# Fitting a helical minibinder to a YafO toxin

How can a small protein cover exposed aromatic rings while also satisfying the charged side chains beside them? Rings favor nonpolar company, whereas charges need water or a polar partner. This site on a type II toxin-antitoxin system YafO family toxin from *Actinobacillus porcinus* presents both.

The target sequence is: MQLVSIKAPLAHFPGIDKIAVGIAIYQEFKLYPDFLGHAGAFERNKLATQSNLFKFHIALLEADFNAKSWKSNANQGDKRTSDNFVLYVQHYWHENFYQILDILTPEAHSRIDILLPQYIEQAEQFHSLRLMELQALTNFSVEHQLAKQLMLTK

The 69-residue starting binder is: MTFKEKFKEQKEKYAEMFKNFTAKEIKEARIIMFEEFKDTGEFKSKRDIKLFYLVMRSIVQEKEAEEEQ

A model of the two together, with the target as the first chain:
Amino acid sequence: MQLVSIKAPLAHFPGIDKIAVGIAIYQEFKLYPDFLGHAGAFERNKLATQSNLFKFHIALLEADFNAKSWKSNANQGDKRTSDNFVLYVQHYWHENFYQILDILTPEAHSRIDILLPQYIEQAEQFHSLRLMELQALTNFSVEHQLAKQLMLTK
Amino acid sequence: MTFKEKFKEQKEKYAEMFKNFTAKEIKEARIIMFEEFKDTGEFKSKRDIKLFYLVMRSIVQEKEAEEEQ
């Protein structure tokens, strides 16, 4: 079962629980909730690639959902793009554990390269956690009550 | 020693240690080793953890390629 935690500074970000459950749905079933778009890595940055750092494009505001890329690709989540990213990491050893590091908005494409060193450091902190420490985090999964709603509204 | 020199040295050691293991067996062993090394204090820094991950990933990738032939 795929488990997603949230880095502590993000605990107050509006809708962060929904986003964490959405990532868990994607990792479990390869299904895109309507607010998640293109899933990617940072292939042009070797240090980020070596740290298992990943991103989703995400729709946060009504304008994002109304953008041509989102509306035209309602049934093709992998083709939806935006200028907002969810940054997350997959644990090196316990590969079913992930963590959301940040929601980068607005202007994610122009801002990401300056911020990657910070995300890499946060990812490396996550990789140092043992299984018991990972299990002690607040984890979201497809068993969360939001999961059924997010899958039905696809 | 540089990170690259440490990588080469550690990879030679573990590649020999696991020469008769399958890729699946190595994937399981590295998780157990990580937990033990954390428990025993073998990792002196996060850089040691990254080094070990990259070494074991390299060995697994080579084994997976051999098994496909």
């Amino acid at each position: 079962m795929q488990l997603v935690s949230i880095k502590a500074p993000l605990a107050h970000f509006p809708g962060i629980d929904k986003i964490a459950v959405g990532i868990a749905i994607y990792q479990e079933f390869k299904l895109y909730p309507d607010f998640l778009g293109h899933a990617g890595a940072f292939e042009r940055n070797k240090l980020a690639t070596q740290s298992n750092l990943f991103k989703f494009h995400i729709a946060l505001l009504e304008a994002d959902f109304n953008a041509k890329s989102w509306k035209s690709n309602a049934n093709q989540g992998d083709k939806r793009t935006s200028d907002n990213f969810v940054l997350y990491v997959q644990h090196y050893w316990h590969e079913n554990f992930y963590q959301i590091l940040d929601i980068l908005t607005p202007e994610a494409h122009s801002r990401i390269d300056i911020l990657l060193p910070q995300y890499i450091e946060q990812a490396e902190q996550f990789h140092s956690l043992r299984l018991m420490e990972l299990q002690a985090l607040t984890n979201f999964s497809v068993e969360h009550q939001l999961a059924k709603q997010l899958m039905l509204t696809k | 020693m540089t990170f690259k020199e440490k990588f080469k040295e550690q990879k030679e050691k573990y590649a020999e240690m696991f020469k008769n293991f399958t890729a699946k067996e190595i994937k399981e062993a590295r998780i157990i080793m990580f937990e033990e090394f954390k428990d025993t204090g073998e990792f002196k820094s996060k850089r040691d953890i990254k080094l070990f991950y990259l070494v074991m990933r390299s060995i697994v990738q080579e084994k997976e390629a051999e098994e496909e032939q």

All structures and binding effects here are computed estimates that only experiments could confirm.

Initially, binder helix 2 sets R30 and F34 against target W93, and E35, K38 and D39 against target R130. Helix 3 adds I49, F52 and Y53 around W93 and reaches the target helix bearing E124. Every replacement is made in the binder, starting from the baseline, the best design so far.

## The aromatic loop and its charged neighbors

What do I31→T, D39→E and K46→I do together? The design ranks higher and becomes the baseline. Where I31 only grazed the target, T31 rests on W93 and hydrogen-bonds to its backbone. E39 keeps the salt bridge to target R130, I46 meets target E124 and Q125 as lysine did, and F34 trades target H91 for S128. The hydrogen bond may help, but no replacement can be credited individually.

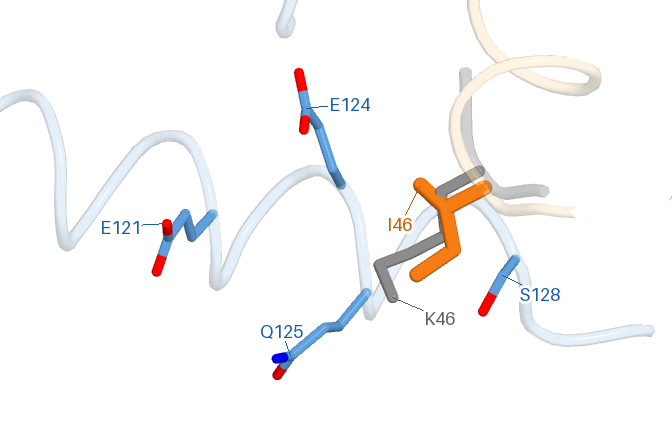
K46→I near target E124, Q125 and S128, with the old side chain gray, the new one orange and target residues blue. These views use one predicted model apiece and draw its polar contacts as dashes; a bond that most other predictions lack is treated as absent in the text.

How does F34→V fare with F52→Y? It ranks far lower, with no reliable placement on the target. Both phenylalanines touched target W93, and F34 also met S128 and L129. Valine covers less surface and tyrosine adds a hydroxyl needing a partner, so either could be responsible.

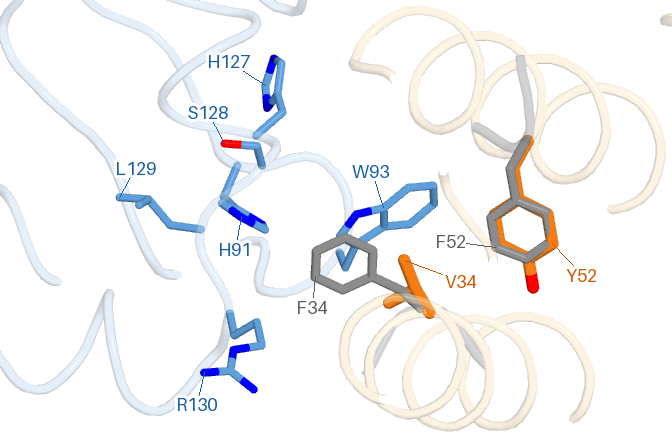
F34→V and F52→Y with target W93, S128 and L129.

What if Y53→R is made alone? The design ranks far lower, and its bound position is uncertain. Y53 lay against target Y92 and W93, and in these surroundings a flexible cation apparently cannot stand in for its ring.

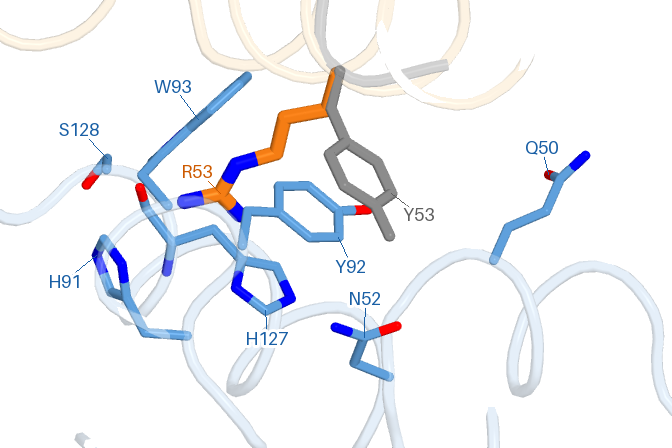
Y53→R laid onto the earlier pose, near target Y92 and W93.

Where do F34→Y and E35→D leave the design? Far lower in rank, without a dependable pose. E35 hydrogen-bonded to target H94 and the L131 backbone and paired with R130, partners that a shorter aspartate may not reach. Alternatively, the hydroxyl at position 34 may disturb packing against target W93 and L129.

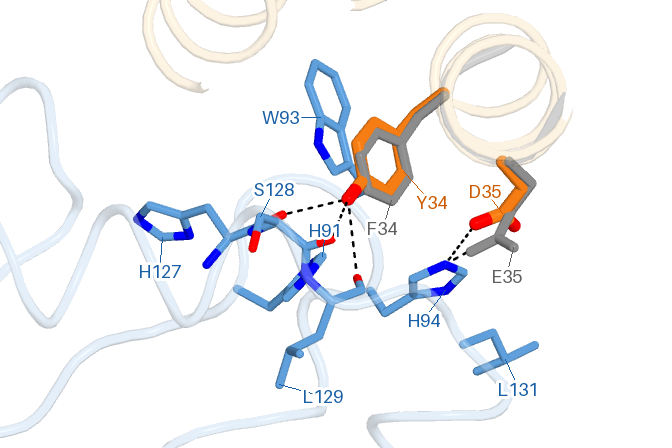
F34→Y and E35→D with target W93, H94, L129 and L131.

Does E68→A, at the end of helix 3, matter? The rank is essentially unchanged, and the baseline keeps E68. Neither side chain makes lasting contact with the target.

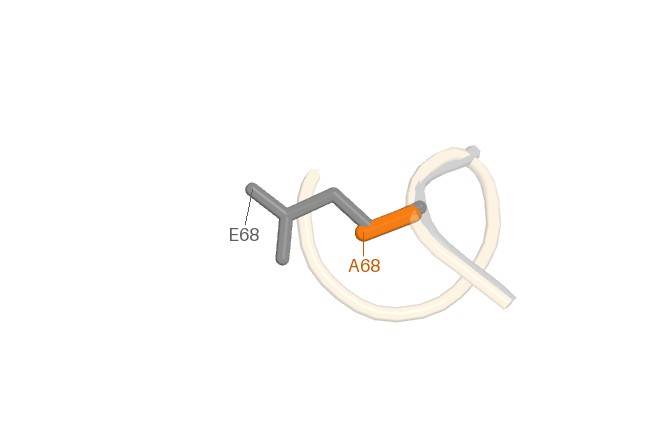
E68→A, with no target residue close enough to draw.

What follows from E39→H with Y53→L? This design ranks lower and sits differently. Position 39 gives up its salt bridge to target R130 and meets Q76 instead, while L53 loses tyrosine's hold on target Y92 and W93. The missing charge, the missing ring or both may explain the drop.

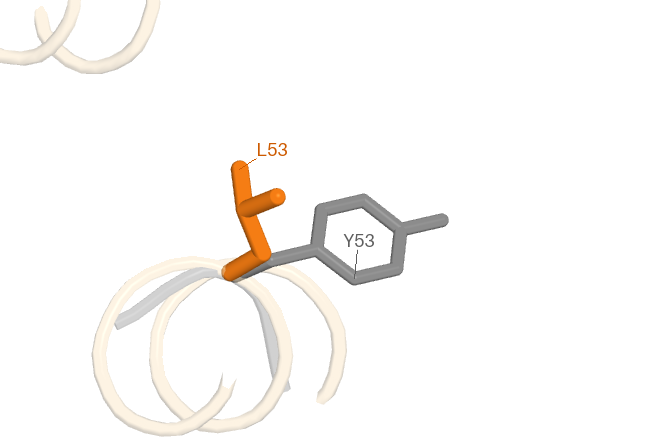
Y53→L with the old binder laid onto the new pose and no target residue near enough to draw.

And if Y53→L accompanies F52→T? The pair ranks far lower, and no convincing complex emerges. Both original rings leaned on target W93, so smaller side chains plausibly leave it poorly covered.

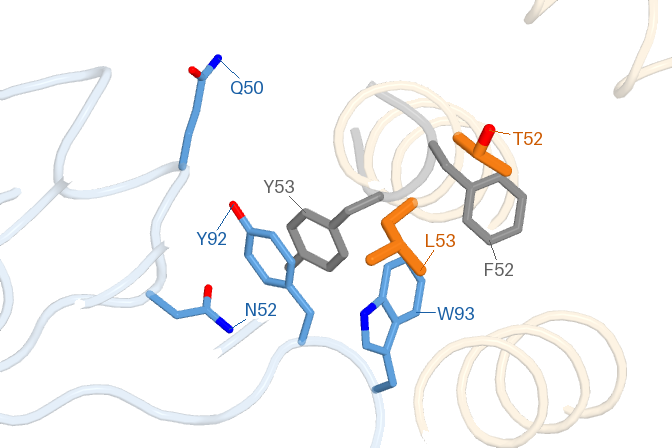
Y53→L and F52→T laid onto the earlier pose, beside target Y92 and W93.

What happens when R30→G and Y53→R are combined? The design ranks higher, and both carry forward. R53 lies against target Y92, W93 and H127, hydrogen-bonds to the Q50 backbone and forms a salt bridge with E124. G30 scarcely reaches target W93 and lacks R30's salt bridge to E95, but binder K27 now pairs with E95 and hydrogen-bonds to the Y92 backbone. Meanwhile, binder T31 loses its hydrogen bond and I46 loosens.

Since Y53→R alone ranked far lower, R30→G makes the difference, perhaps by relieving crowding or repulsion between arginines around target W93. Glycine's effect by itself is untested.

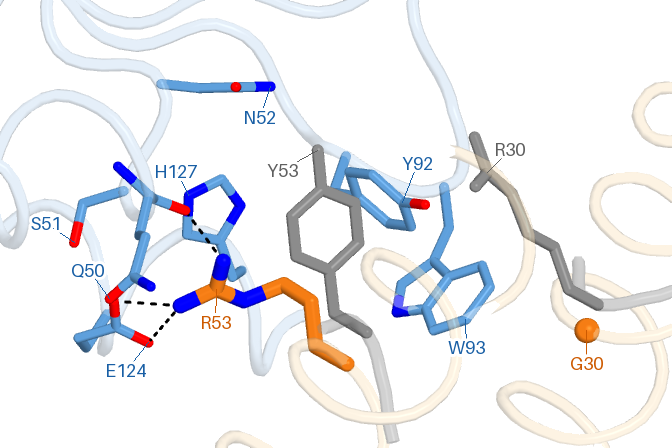
Y53→R and R30→G with target Q50, Y92, W93, E124 and H127.

## The target's E124 helix and the flanks of W93

How does I46→F fare on this baseline? It ranks far lower and yields no trustworthy pose. I46 only brushed target E124, Q125 and S128, so lost contacts hardly explain the result. The larger ring may fit poorly among its present neighbors.

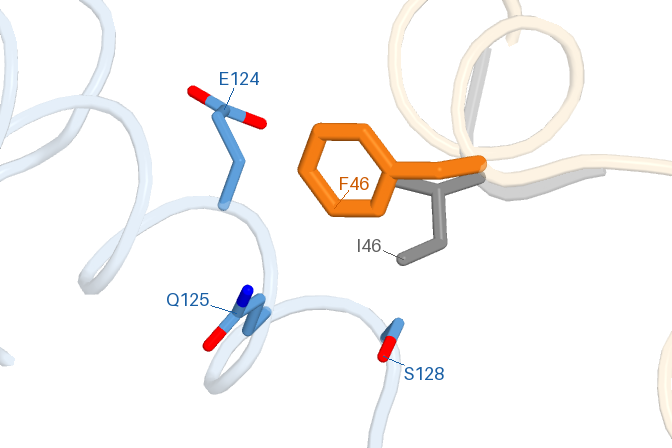
I46→F laid onto the earlier pose, near target E124, Q125 and S128.

What about R57→Y, further along helix 3? The rank is much lower, and the placement is unresolved. R57 rested against target Y92. Its charge or flexibility may matter, as an aromatic neighbor does not necessarily call for another ring.

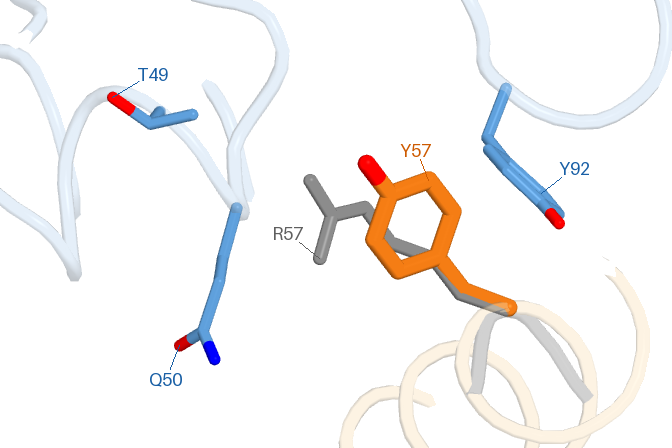
R57→Y laid onto the earlier pose, near target T49, Q50 and Y92.

What does F52→W do? The design ranks far lower. Tryptophan still touches target W93, as phenylalanine did, but binder K38 loses a salt bridge to target E133. The extra bulk may disturb the fit elsewhere even though the local contact survives.

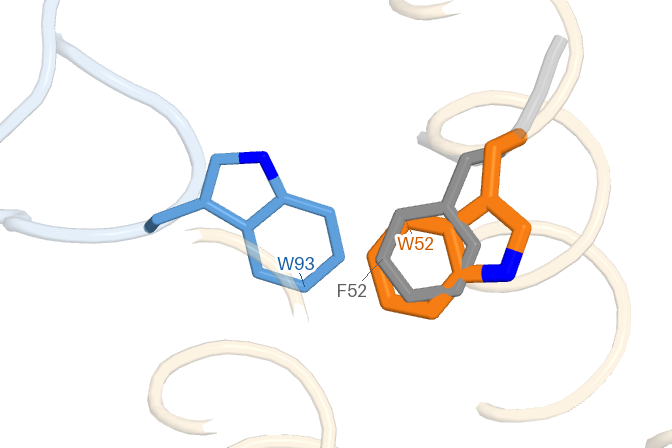
F52→W beside target W93.

Where does K27→M, on helix 2, rank? Far lower. Methionine keeps contact with target W93 but supplies neither the E95 salt bridge nor the hydrogen bond to the Y92 backbone. The binder shifts and its R53 leaves W93, suggesting that lysine's charged tip helps align the interface.

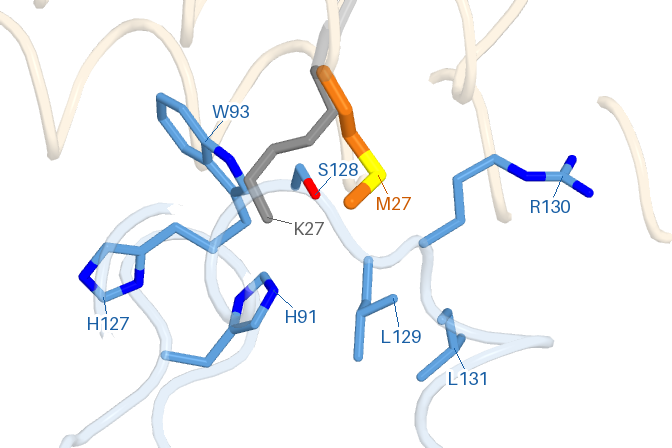
K27→M with the old binder laid onto the new pose, near target H91, W93 and H127.

What is the effect of K50→Q? This design ranks higher and takes over as baseline. Binder Q50 touches target E124 as lysine did, and I46 regains its packing against target E124 and Q125. With R53 already paired to E124, a neutral neighbor may let helix 3 settle more comfortably.

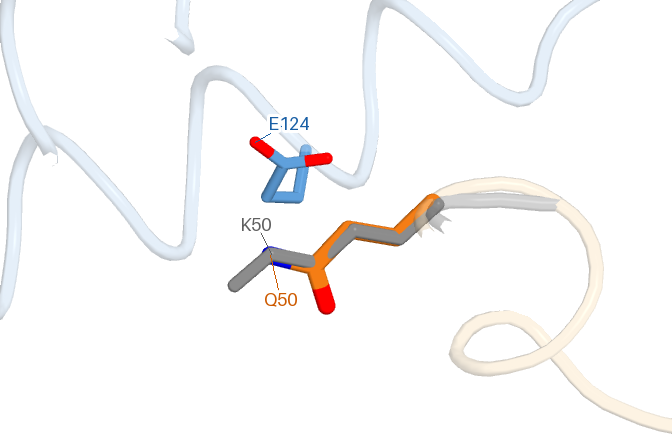
K50→Q beside target E124.

How do I46→F and Q61→M fare together? They rank higher, and both are kept. F46 meets target E124, Q125 and S128, just as I46 did, while binder F34 loses a contact with target H91. Position 61 has no persistent target partner before or after. The contacts do not explain why phenylalanine is now accommodated: the earlier K50→Q, the accompanying Q61→M or both could be responsible.

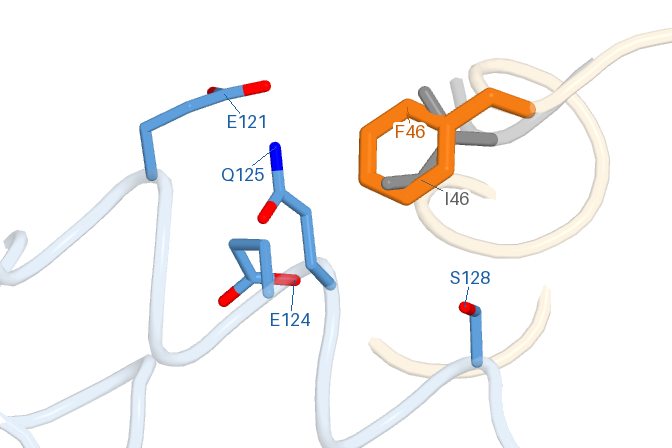
I46→F with target E121, E124, Q125 and S128.

## The surface between target W93 and L129

What comes of F34→L with R47→G? The design ranks far lower, with no well-defined placement. F34 spanned target W93, S128, L129 and R130, whereas R47 merely grazed target E121. Leucine may fill the ring's space poorly, but glycine could also destabilize helix 3.

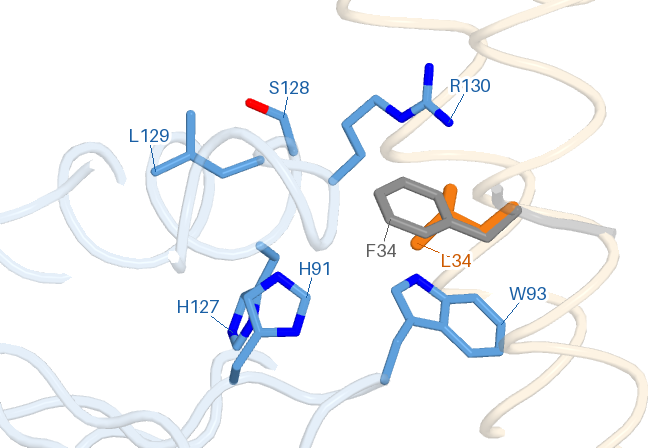
F34→L laid onto the earlier pose, among target W93, S128, L129 and R130.

How does the combination F34→M, F46→L and R57→E compare? It ranks far lower and cannot be placed reliably. It removes the rings facing target W93 and the E124 helix, and reverses a charge beside target Q50 and Y92. These effects cannot be separated.

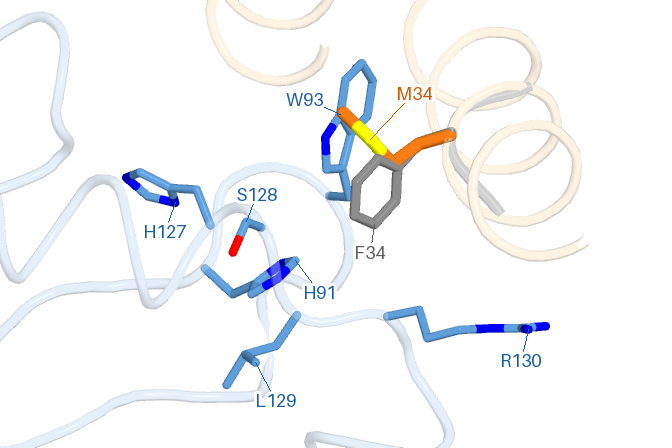
F34→M laid onto the earlier pose, near target W93 and L129.

What results from F34→H with M56→K? A far lower rank, with the bound arrangement in doubt. F34 and M56 both offered nonpolar surface to target W93. Polar histidine and charged lysine are probably costlier to bury there, though neither is tested alone.

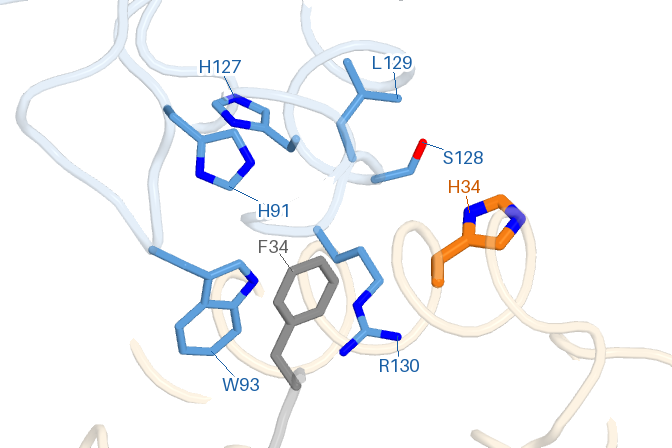
F34→H laid onto the earlier pose, near target W93, S128 and L129.

## The whole interface

The best design carries R30→G, I31→T, D39→E, K46→F (by way of isoleucine), K50→Q, Y53→R and Q61→M. It ranks far higher than the start, and its interface is predicted with confidence.

Its sequence is: MTFKEKFKEQKEKYAEMFKNFTAKEIKEAGTIMFEEFKETGEFKSFRDIQLFRLVMRSIVMEKEAEEEQ

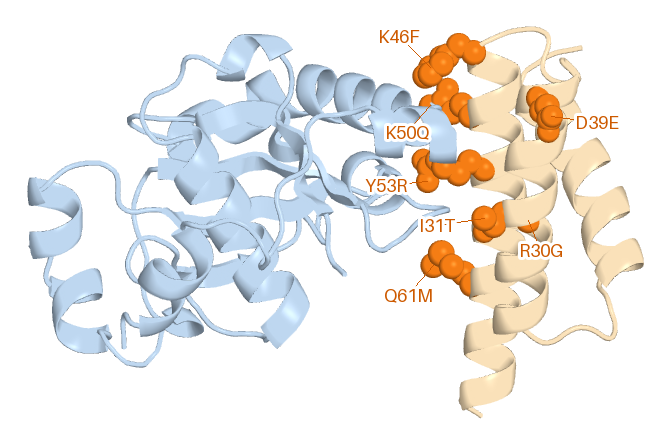
The final complex, with the target pale blue, the binder pale orange and side chains that differ from the start as orange spheres.

The predictions favor surrounding target W93 with phenylalanines at binder positions 34 and 52, supported by T31 and M56. Every design replacing either ring ranks far lower, although only F52→W is tested in isolation.

Around this center, they favor long, complementary side chains: binder K27 for target E95, binder E35 and E39 for target R130, binder K38 for target E133, and binder R57 beside target Y92. Along the target's E124 helix, they prefer neutral glutamine at binder position 50. Other preferences are conditional, with binder R53 favored alongside G30, and F46 alongside Q50 and M61.

They argue against enlarging position 52, removing the charged tip at 27 or putting tyrosine at 57, and, less directly, against smaller or more polar substitutes for F34 and F52. A side chain is best judged together with its neighbors, since the same replacement can rank very differently when they change.